Scientist: The target is a peptidyl-prolyl cis-trans isomerase, with this sequence: MLNQKVLTIALLSLFTAVSPVQAKSLMETNAAAGTAFMEKNGKLDGVKTTKSGLQYKVIKAGNPDGKKPGSKSKVTVNYEGRHLNGEVFDSSYKRNKPISFKLNRVIKGWTEGLQLMRVGAKYQLFIPPEIGYGTKGAGRAIGPEETLIFDVELLDIN

The starting minibinder is: DEIEEAYQEIESIMELAYMIFEYYPEFEEFINEMEMIRFQAYLYTDKESIEEAKEELKEAFEEFLEEVEEEEEQ

The two are predicted to dock like this:
Amino acid sequence: MLNQKVLTIALLSLFTAVSPVQAKSLMETNAAAGTAFMEKNGKLDGVKTTKSGLQYKVIKAGNPDGKKPGSKSKVTVNYEGRHLNGEVFDSSYKRNKPISFKLNRVIKGWTEGLQLMRVGAKYQLFIPPEIGYGTKGAGRAIGPEETLIFDVELLDIN
Amino acid sequence: DEIEEAYQEIESIMELAYMIFEYYPEFEEFINEMEMIRFQAYLYTDKESIEEAKEELKEAFEEFLEEVEEEEEQ
Repeated sequence: MLNQKVLTIALLSLFTAVSPVQAKSLMETNAAAGTAFMEKNGKLDGVKTTKSGLQYKVIKAGNPDGKKPGSKSKVTVNYEGRHLNGEVFDSSYKRNKPISFKLNRVIKGWTEGLQLMRVGAKYQLFIPPEIGYGTKGAGRAIGPEETLIFDVELLDIN
Repeated sequence: DEIEEAYQEIESIMELAYMIFEYYPEFEEFINEMEMIRFQAYLYTDKESIEEAKEELKEAFEEFLEEVEEEEEQ
């Protein structure tokens, strides 16, 4: 019974897709919104811009004696990801479950951003699509050419 | 490519999960766990990590289905 319902639902879902015209319009809209946001945001007090186009703001500086991760470090973080309109698409805080990963195996904006941080720090990262999810986006949550905001807290370096 | 195929599989699983969730909204905690795994898969950029996340998502989906089946048997 349930397997049949699941199969039926699966077959129906195979025919839902965004049209090429809608995808191009969304990409252009997101790119324009992101460019406008980053231009304004980069002028705000406390916001720094790196060579890659990453912008960041220090929320909590971390332990003065704490280490910074290298590009191959395994780190443990809490995070909250948001769209430019403020809507949260994911949060490790809501699940009370930090994530761990090697820095050279994640999106470039995170690889660079976390290397700026000392253990105990919390930064806000403003990630343009070139160092984020690009023209493809990520599933339903993140569209093409989206600029994203992440709060990232570096809990540990392994 | 194999990475794109893994992402497509992940999205298919999530679509099925949400379709079932529409009829069983009491299982939100399973959807939240699956969404975490989905996000981690997109955060990763290497094939091995993405495939591992895909397999973890499949396991989480199987657990979700088991709970739904138990609920229907009552």

Colleague: None of these binders has been made or assayed, so every structure and binding effect is a prediction.

Scientist: What does E35Q do? The binder's Glu35, in helix 2, only grazes the target's Asp90.

Colleague: It is predicted to improve binding, and this variant becomes the reference, the design to beat. Gln35 lightly brushes the target's Asp90 and Arg95, while binder Leu43 loses its packing on Ile107. The gain may come from removing a negative charge beside an aspartate.

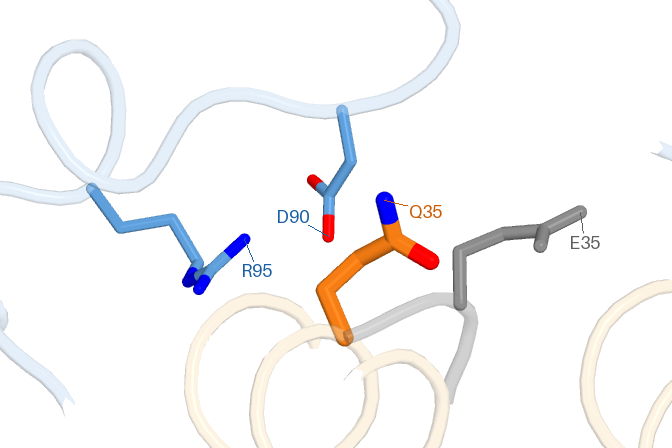
E35Q beside the target's Asp90 and Arg95, with the old side chain gray, the new one orange and target residues blue. In every panel, a dashed line is a polar contact in that particular model; the text counts only contacts that most of the models share.

Scientist: And L16T, in helix 1, where the leucine has no stable contact with the target?

Colleague: Predicted affinity is about the same, so the reference stays. Thr16 rests on the target's Ala10. Binder Glu15 and Leu43 pick up contacts, but binder Tyr7 leaves the target's Ala138 and Gly139, so gains and losses may cancel.

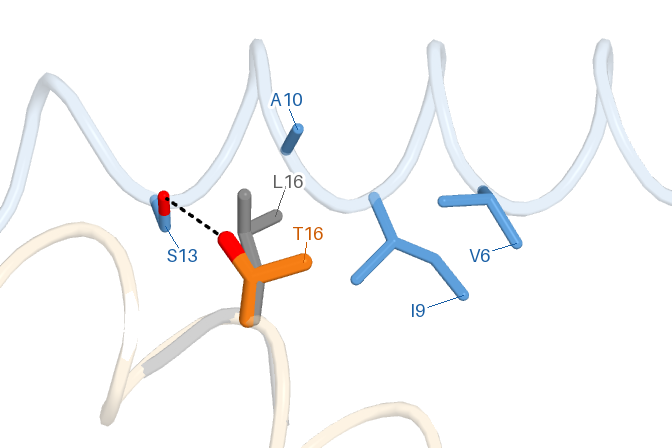
L16T with the target's Val6, Ile9, Ala10 and Ser13.

Scientist: Take N32D with M36K, both in helix 2. Asn32 lies against the target's Arg95, and Met36 against Arg95, Lys97 and Ile99.

Colleague: That variant is inferior by the score and is dropped. Asp32 still meets Arg95, but Lys36 loses Ile99 and brings its positive charge close to the target's Lys97. Binder Phe39 also loses Ile99. Repulsion and poorer packing could both contribute, though the two swaps can't be separated.

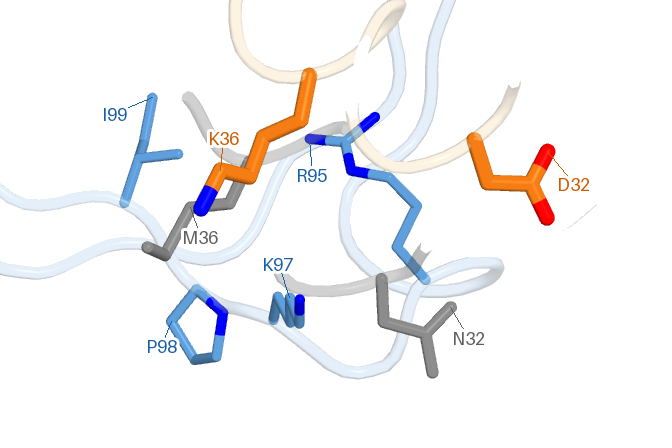
N32D and M36K near the target's Arg95, Lys97 and Ile99.

Scientist: What if M36K comes with E4Q and E11D in helix 1? Met36 has those same partners, Glu4 skims the target's Gly139, and Glu11 holds nothing steadily in the reference.

Colleague: Predicted affinity rises, and all three swaps enter the reference. Gln4 hydrogen-bonds to the target's backbone at Gly137, and Asp11 does so at Arg140, packing against it too. Lys36 keeps Lys97 and Ile99, while binder Glu29 gains a salt bridge to Lys97 and binder Tyr44 settles on Arg105. Better anchoring of helix 1 is plausible, but no single swap can take the credit. Lys36 is at least tolerable in this company.

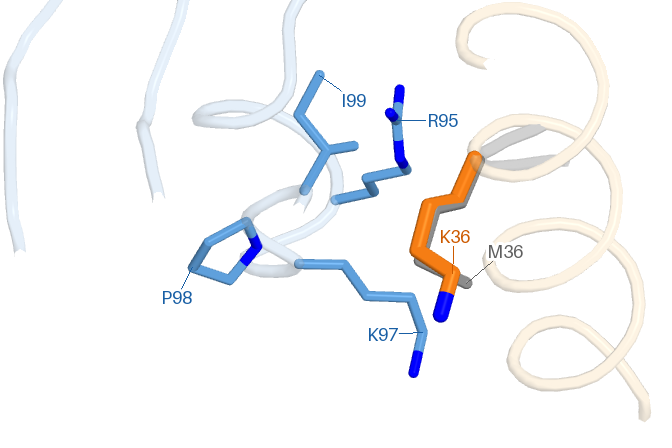
M36K among the target's Arg95, Lys97, Pro98 and Ile99.

Scientist: How about Q4D, Y42K and L43M? Gln4 bonds to the target's Gly137. Tyr42 has a backbone hydrogen bond with Tyr133 and lies on Ala138 and Ala141. Leu43 nestles among Phe101, Val106, Ile107 and Trp110, bonding backbone to backbone with Ile107.

Colleague: This is expected to be a far weaker binder, and it is discarded. No reliable bound arrangement emerges, so there are no new contacts to read. Trading a ring for a charge while reshaping the neighboring leucine may disrupt the hydrophobic center of the interface.

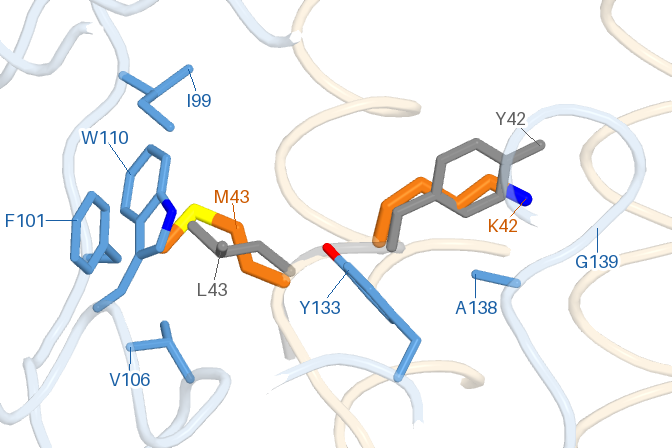
Y42K and L43M, overlaid on the reference pose, with the target's Phe101, Val106, Trp110, Tyr133 and Ala138.

Scientist: Consider D11M, E33R and Q40M. Asp11 holds the target's Arg140, Glu33 forms a salt bridge with Lys97, and Gln40 lies on Ile99 and bonds to the backbone of Ser100.

Colleague: Together they are predicted to impair binding severely, so none is kept. The binder's placement is uncertain. Met11 cannot reproduce the aspartate's side-chain hydrogen bonding, and Arg33 would face a like charge, but the individual costs are unknown.

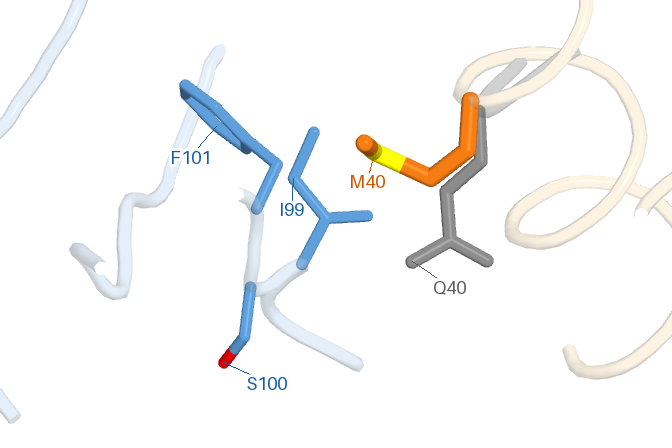
Q40M, overlaid on the reference pose, with the target's Ile99, Ser100 and Phe101.

Scientist: What about F39M alone? In helix 2, Phe39 contacts the target's Tyr79, Asp90, Ile99, Trp110 and Phe150.

Colleague: Predicted affinity falls steeply, and Phe39 stays. Met39 retains only Asp90. The pocket is rich in aromatic residues and seems to need a broad, rigid ring. A slim, flexible chain is a poor substitute, even a hydrophobic one.

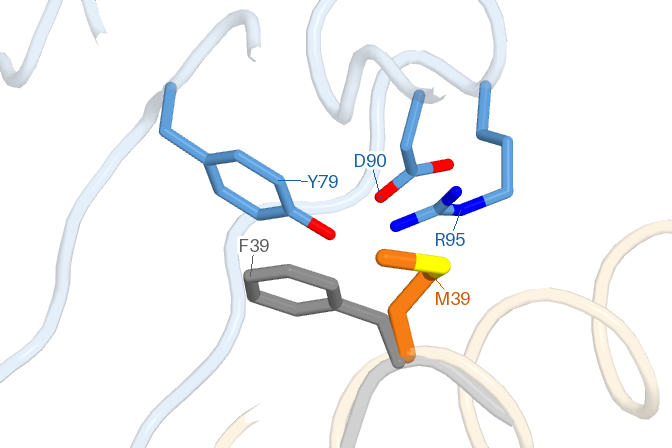
F39M with the target's Tyr79, Asp90 and Arg95.

Scientist: And Y7H? Tyr7, in helix 1, rests on the target's Ala138 and Gly139.

Colleague: That swap is expected to enhance affinity, and it joins the reference. His7 preserves the packing and adds a hydrogen bond to the backbone of Gly139. Glycine leaves the loop's backbone accessible, and the smaller ring probably puts a nitrogen within reach of it.

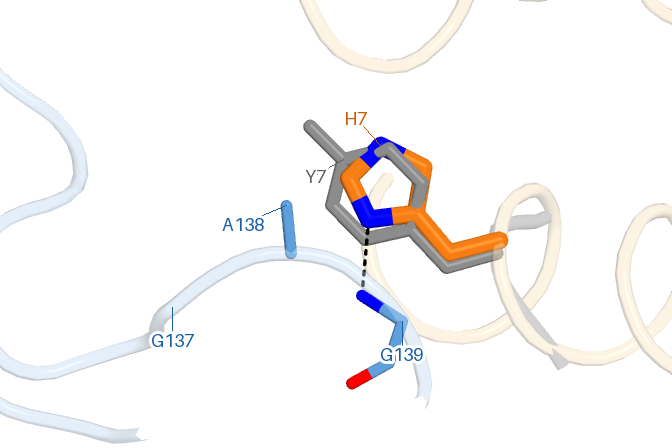
Y7H beside the target's Gly137, Ala138 and Gly139.

Scientist: Suppose we combine E15D, L43M and Y44L. Glu15 has a salt bridge to the target's Arg140, Leu43 sits in its hydrophobic pocket, and Tyr44, in the loop after helix 2, covers Arg105 and Val106.

Colleague: The variant is far inferior by the score and is set aside. Asp15 keeps the bridge, but Met43 loses Phe101 and Leu44 loses Val106. Binder Phe39 also slips off Trp110 and Phe150, and Tyr42 loses its bond to Tyr133. That suggests the central contacts loosen together, although I can't pin it on one swap.

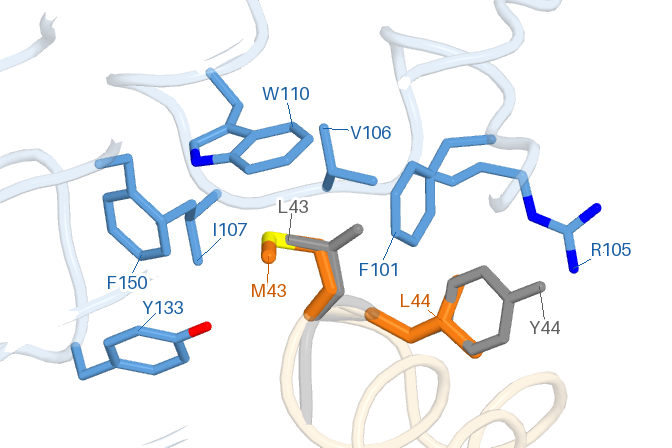
L43M and Y44L with the target's Phe101, Arg105, Val106, Ile107 and Trp110.

Scientist: Then what does Y44E do by itself, replacing the ring on the target's Arg105 and Val106?

Colleague: It is expected to reduce affinity sharply, so Tyr44 remains. Glu44 hardly reaches either residue, and binder Lys36 loses Ile99. An acid next to arginine sounds attractive, but no salt bridge appears. A broad ring probably suits this spot because it covers both the arginine and the valine, which neither glutamate nor leucine manages.

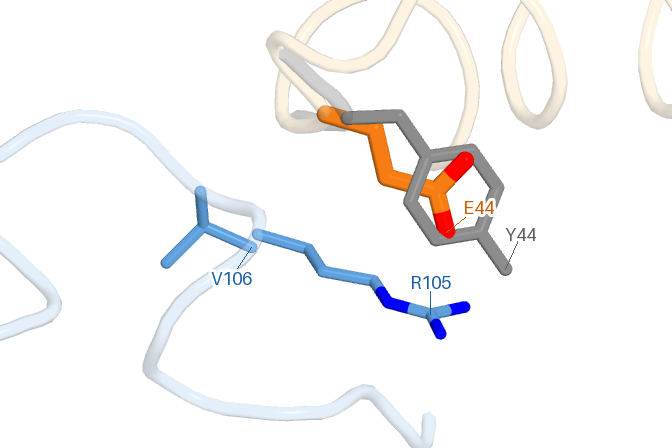
Y44E next to the target's Arg105 and Val106.

Scientist: What happens with D1N, E33I and F39R? Asp1 and Glu33 form salt bridges to the target's Lys136 and Lys97, respectively, and Phe39 fills the aromatic pocket.

Colleague: Predicted affinity falls drastically, and the reference is unchanged. The complex has no trustworthy pose. Both acids are gone, and a charge replaces the pocket's ring. Given the methionine result, I suspect Arg39, but this variant doesn't isolate it.

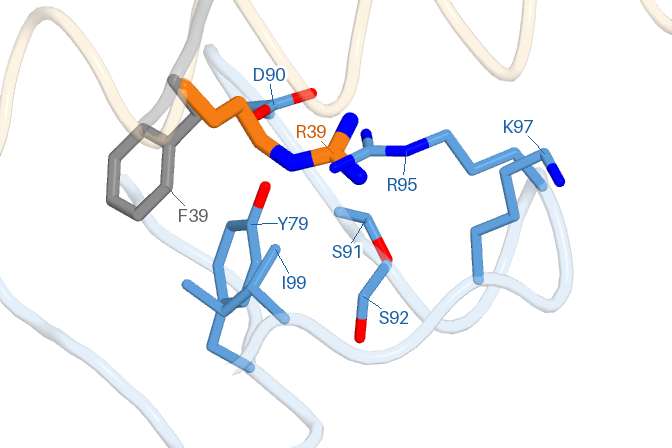
F39R, overlaid on the reference pose, with the target's Tyr79, Asp90, Arg95 and Ile99.

Scientist: L43I only moves a methyl group. How does it compare with leucine against the target's Phe101, Val106, Ile107 and Trp110?

Colleague: It is expected to be a much weaker binder, so leucine stays. Ile43 keeps the backbone bond and the other packing, but misses Phe101, as Met43 does. Leucine branches farther from the backbone than isoleucine, and methionine doesn't branch at all. The pocket appears to select for shape as well as hydrophobicity.

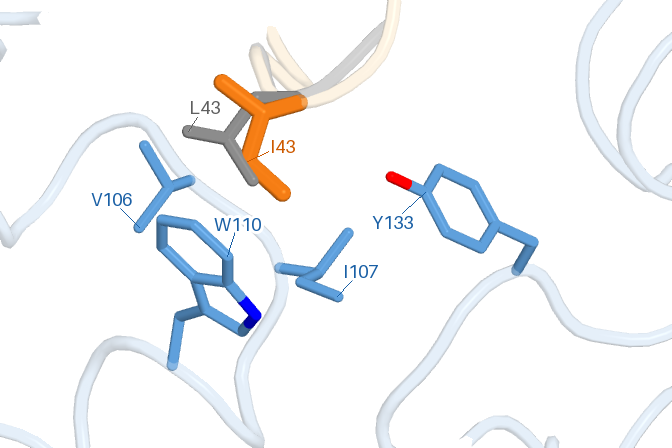
L43I with the target's Val106, Ile107, Trp110 and Tyr133.

Scientist: How do Q35A, K36Q and Y42S fare? Gln35 now leans on the target's Arg95, and Lys36 on Lys97 and Ile99. Tyr42 bonds to Tyr133 and covers Ala138 and Gly139.

Colleague: They are predicted to impair binding greatly and aren't carried forward. Gln36 touches Arg95 and bonds to the backbone of Lys97, but Ala35 and Ser42 make only glancing contacts. Binder His7 loses its hydrogen bond, and Asp1 its salt bridge. Shrinking the side chains may remove support for the target's loop around Gly139, among other effects.

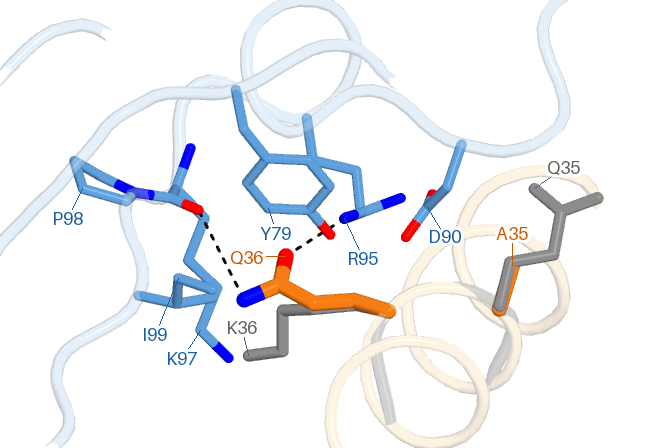
Q35A and K36Q near the target's Asp90, Arg95, Lys97 and Ile99.

Scientist: And S12A? That helix 1 serine has no lasting target contact.

Colleague: The variant is about level by the score, and the reference holds. Ala12 touches the target's Leu11, and binder Leu16 meets the target's Leu7. These contacts with the target's N-terminal helix seem to add little.

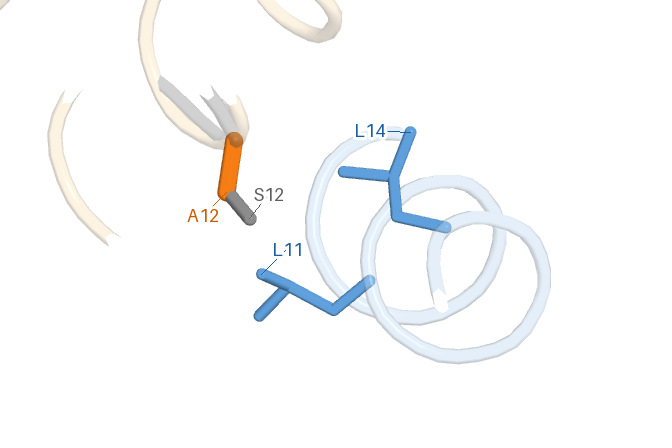
S12A near the target's Leu11 and Leu14.

Scientist: Take E29G, E33S and Y42N. Both glutamates form salt bridges with the target's Lys97, and Tyr42 has its hold on Tyr133, Ala138 and Gly139.

Colleague: The set is expected to reduce affinity greatly and is rejected. Gly29 and Ser33 have no stable partners. Asn42 keeps the Tyr133 bond and Ala138 but loses Gly139, and binder His7 loses its bond there too. Lost charge pairing and thinner coverage of that loop probably both matter.

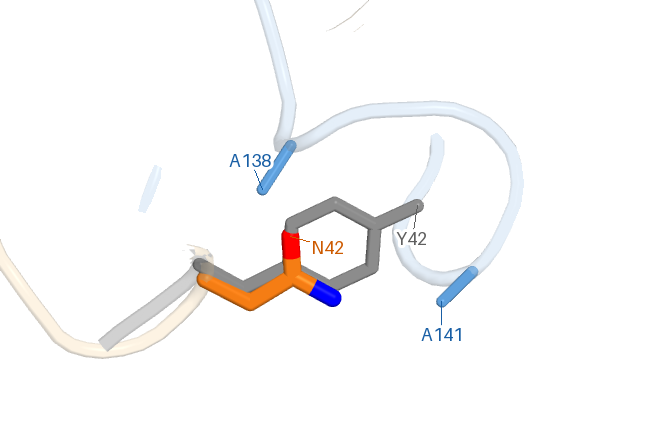
Y42N beside the target's Ala138 and Ala141.

Scientist: What of E15F, N32G and K36P? Glu15 pairs with the target's Arg140, Asn32 touches Arg95 and Lys97, and Lys36 lies along Lys97 and Ile99.

Colleague: Predicted affinity falls a long way, so these are left behind. Phe15 forfeits the salt bridge, Gly32 scarcely touches the target, and Pro36 keeps only Lys97. Binder His7 and Glu29 lose contacts as well. Glycine and proline both tend to destabilize helices, so helix 2 may also suffer.

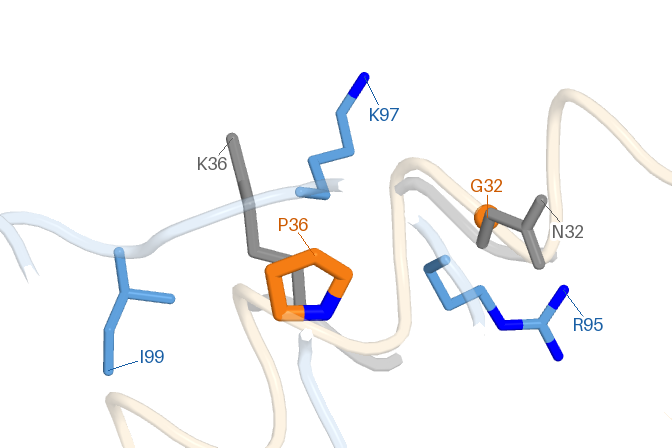
N32G and K36P with the target's Arg95, Lys97 and Ile99.

Scientist: Does E26Q matter? Glu26 is in the loop between the helices, with no regular target partner.

Colleague: Predicted binding is essentially unchanged, and the swap isn't adopted. Gln26 finds no partner either, so the charge here probably matters little to the target.

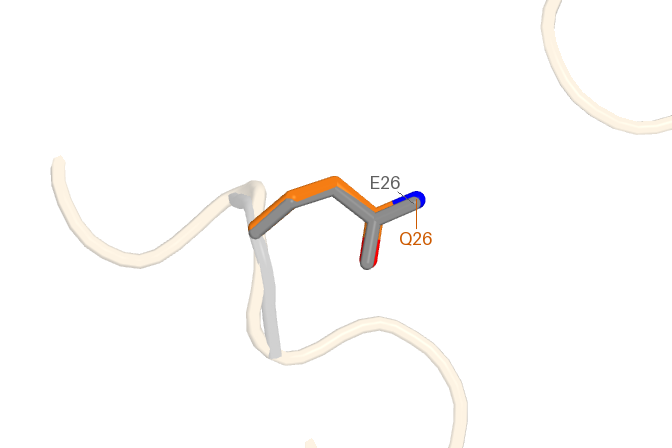
E26Q, with no target residue near enough to be drawn.

Scientist: And D11E with D46R? Asp11 packs on the target's Arg140 and bonds to its backbone, while Asp46, in the loop after helix 2, just brushes Arg105.

Colleague: This variant is far inferior by the score, so both aspartates stay. No dependable pose is found. Arg46 may repel Arg105, and the longer Glu11 may fit the backbone less well. The starting design docks with Glu11, which makes me lean toward Arg46, without proof.

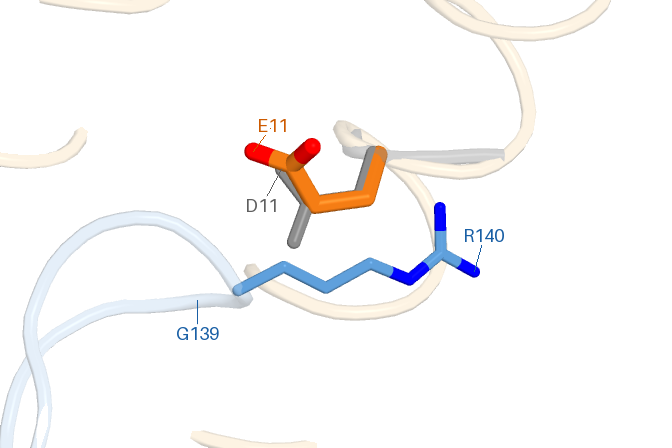
D11E, overlaid on the reference pose, with the target's Gly139 and Arg140.

Scientist: What about Q4E with Q40L? Gln4 now only skims the target's Lys136, while Gln40 lies on Ile99 and bonds to the backbone of Ser100.

Colleague: This is expected to be a stronger binder, and it becomes the reference. Glu4 has no stable contact. Leu40 gives up the hydrogen bond but packs on both Ile99 and Phe101. Extending the hydrophobic patch beside binder Phe39 and Leu43 is the likelier explanation, though the swaps come as a pair.

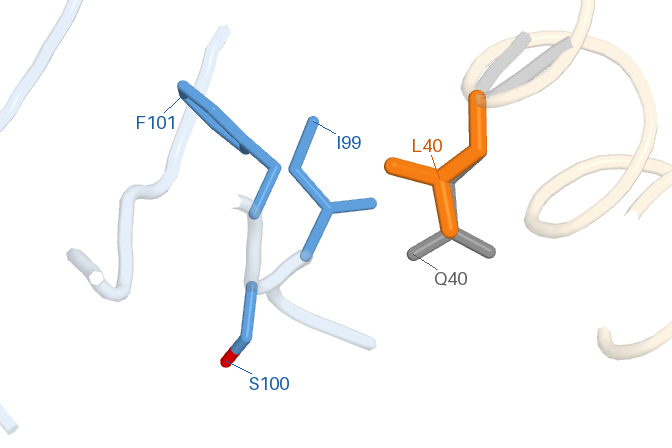
Q40L with the target's Ile99, Ser100 and Phe101.

Scientist: Which design is best overall?

Colleague: That one. It carries Y7H, E11D, E35Q, M36K and Q40L, with position 4 back to glutamate. It is far superior to the start by the score, and its interface is predicted with confidence.

Its sequence is: DEIEEAHQEIDSIMELAYMIFEYYPEFEEFINEMQKIRFLAYLYTDKESIEEAKEELKEAFEEFLEEVEEEEEQ

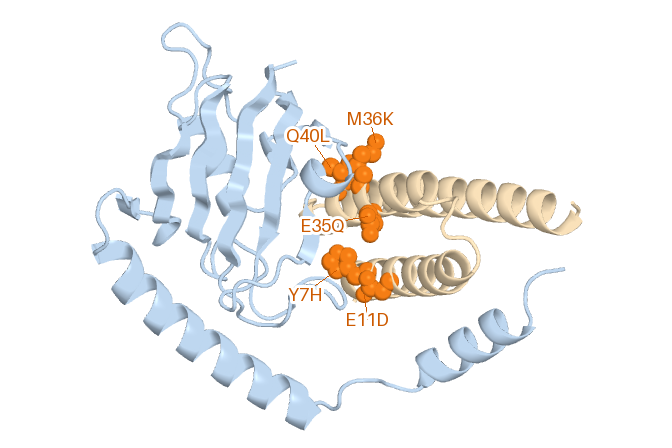
The final complex, with the target pale blue, the binder pale orange and side chains that differ from the start as orange spheres.

Scientist: So what does this target want from a binder?

Colleague: The predictions favor a closely fitted hydrophobic center. Binder position 39 wants an aromatic ring against the target's Tyr79, Trp110 and Phe150, position 43 a leucine that reaches Phe101, and position 44 a ring across Arg105 and Val106. Single swaps support each of those. Leu40 and Tyr42 appear to extend that surface, on evidence from combined swaps, while the backbones of Leu43 and Thr45 bond to the target's Ile107 and Arg105.

Around the center, they favor a small polar ring at binder position 7 near the target's Gly139, and neutral glutamine at 35 near Asp90. Less certainly, they favor aspartate at 11 against Arg140, and acids at 1, 15 and 33 facing Lys136, Arg140 and Lys97. They argue against reshaping or charging the central side chains, and probably against removing those acids, putting glycine or proline in helix 2, or placing a positive charge beside the target's Arg105.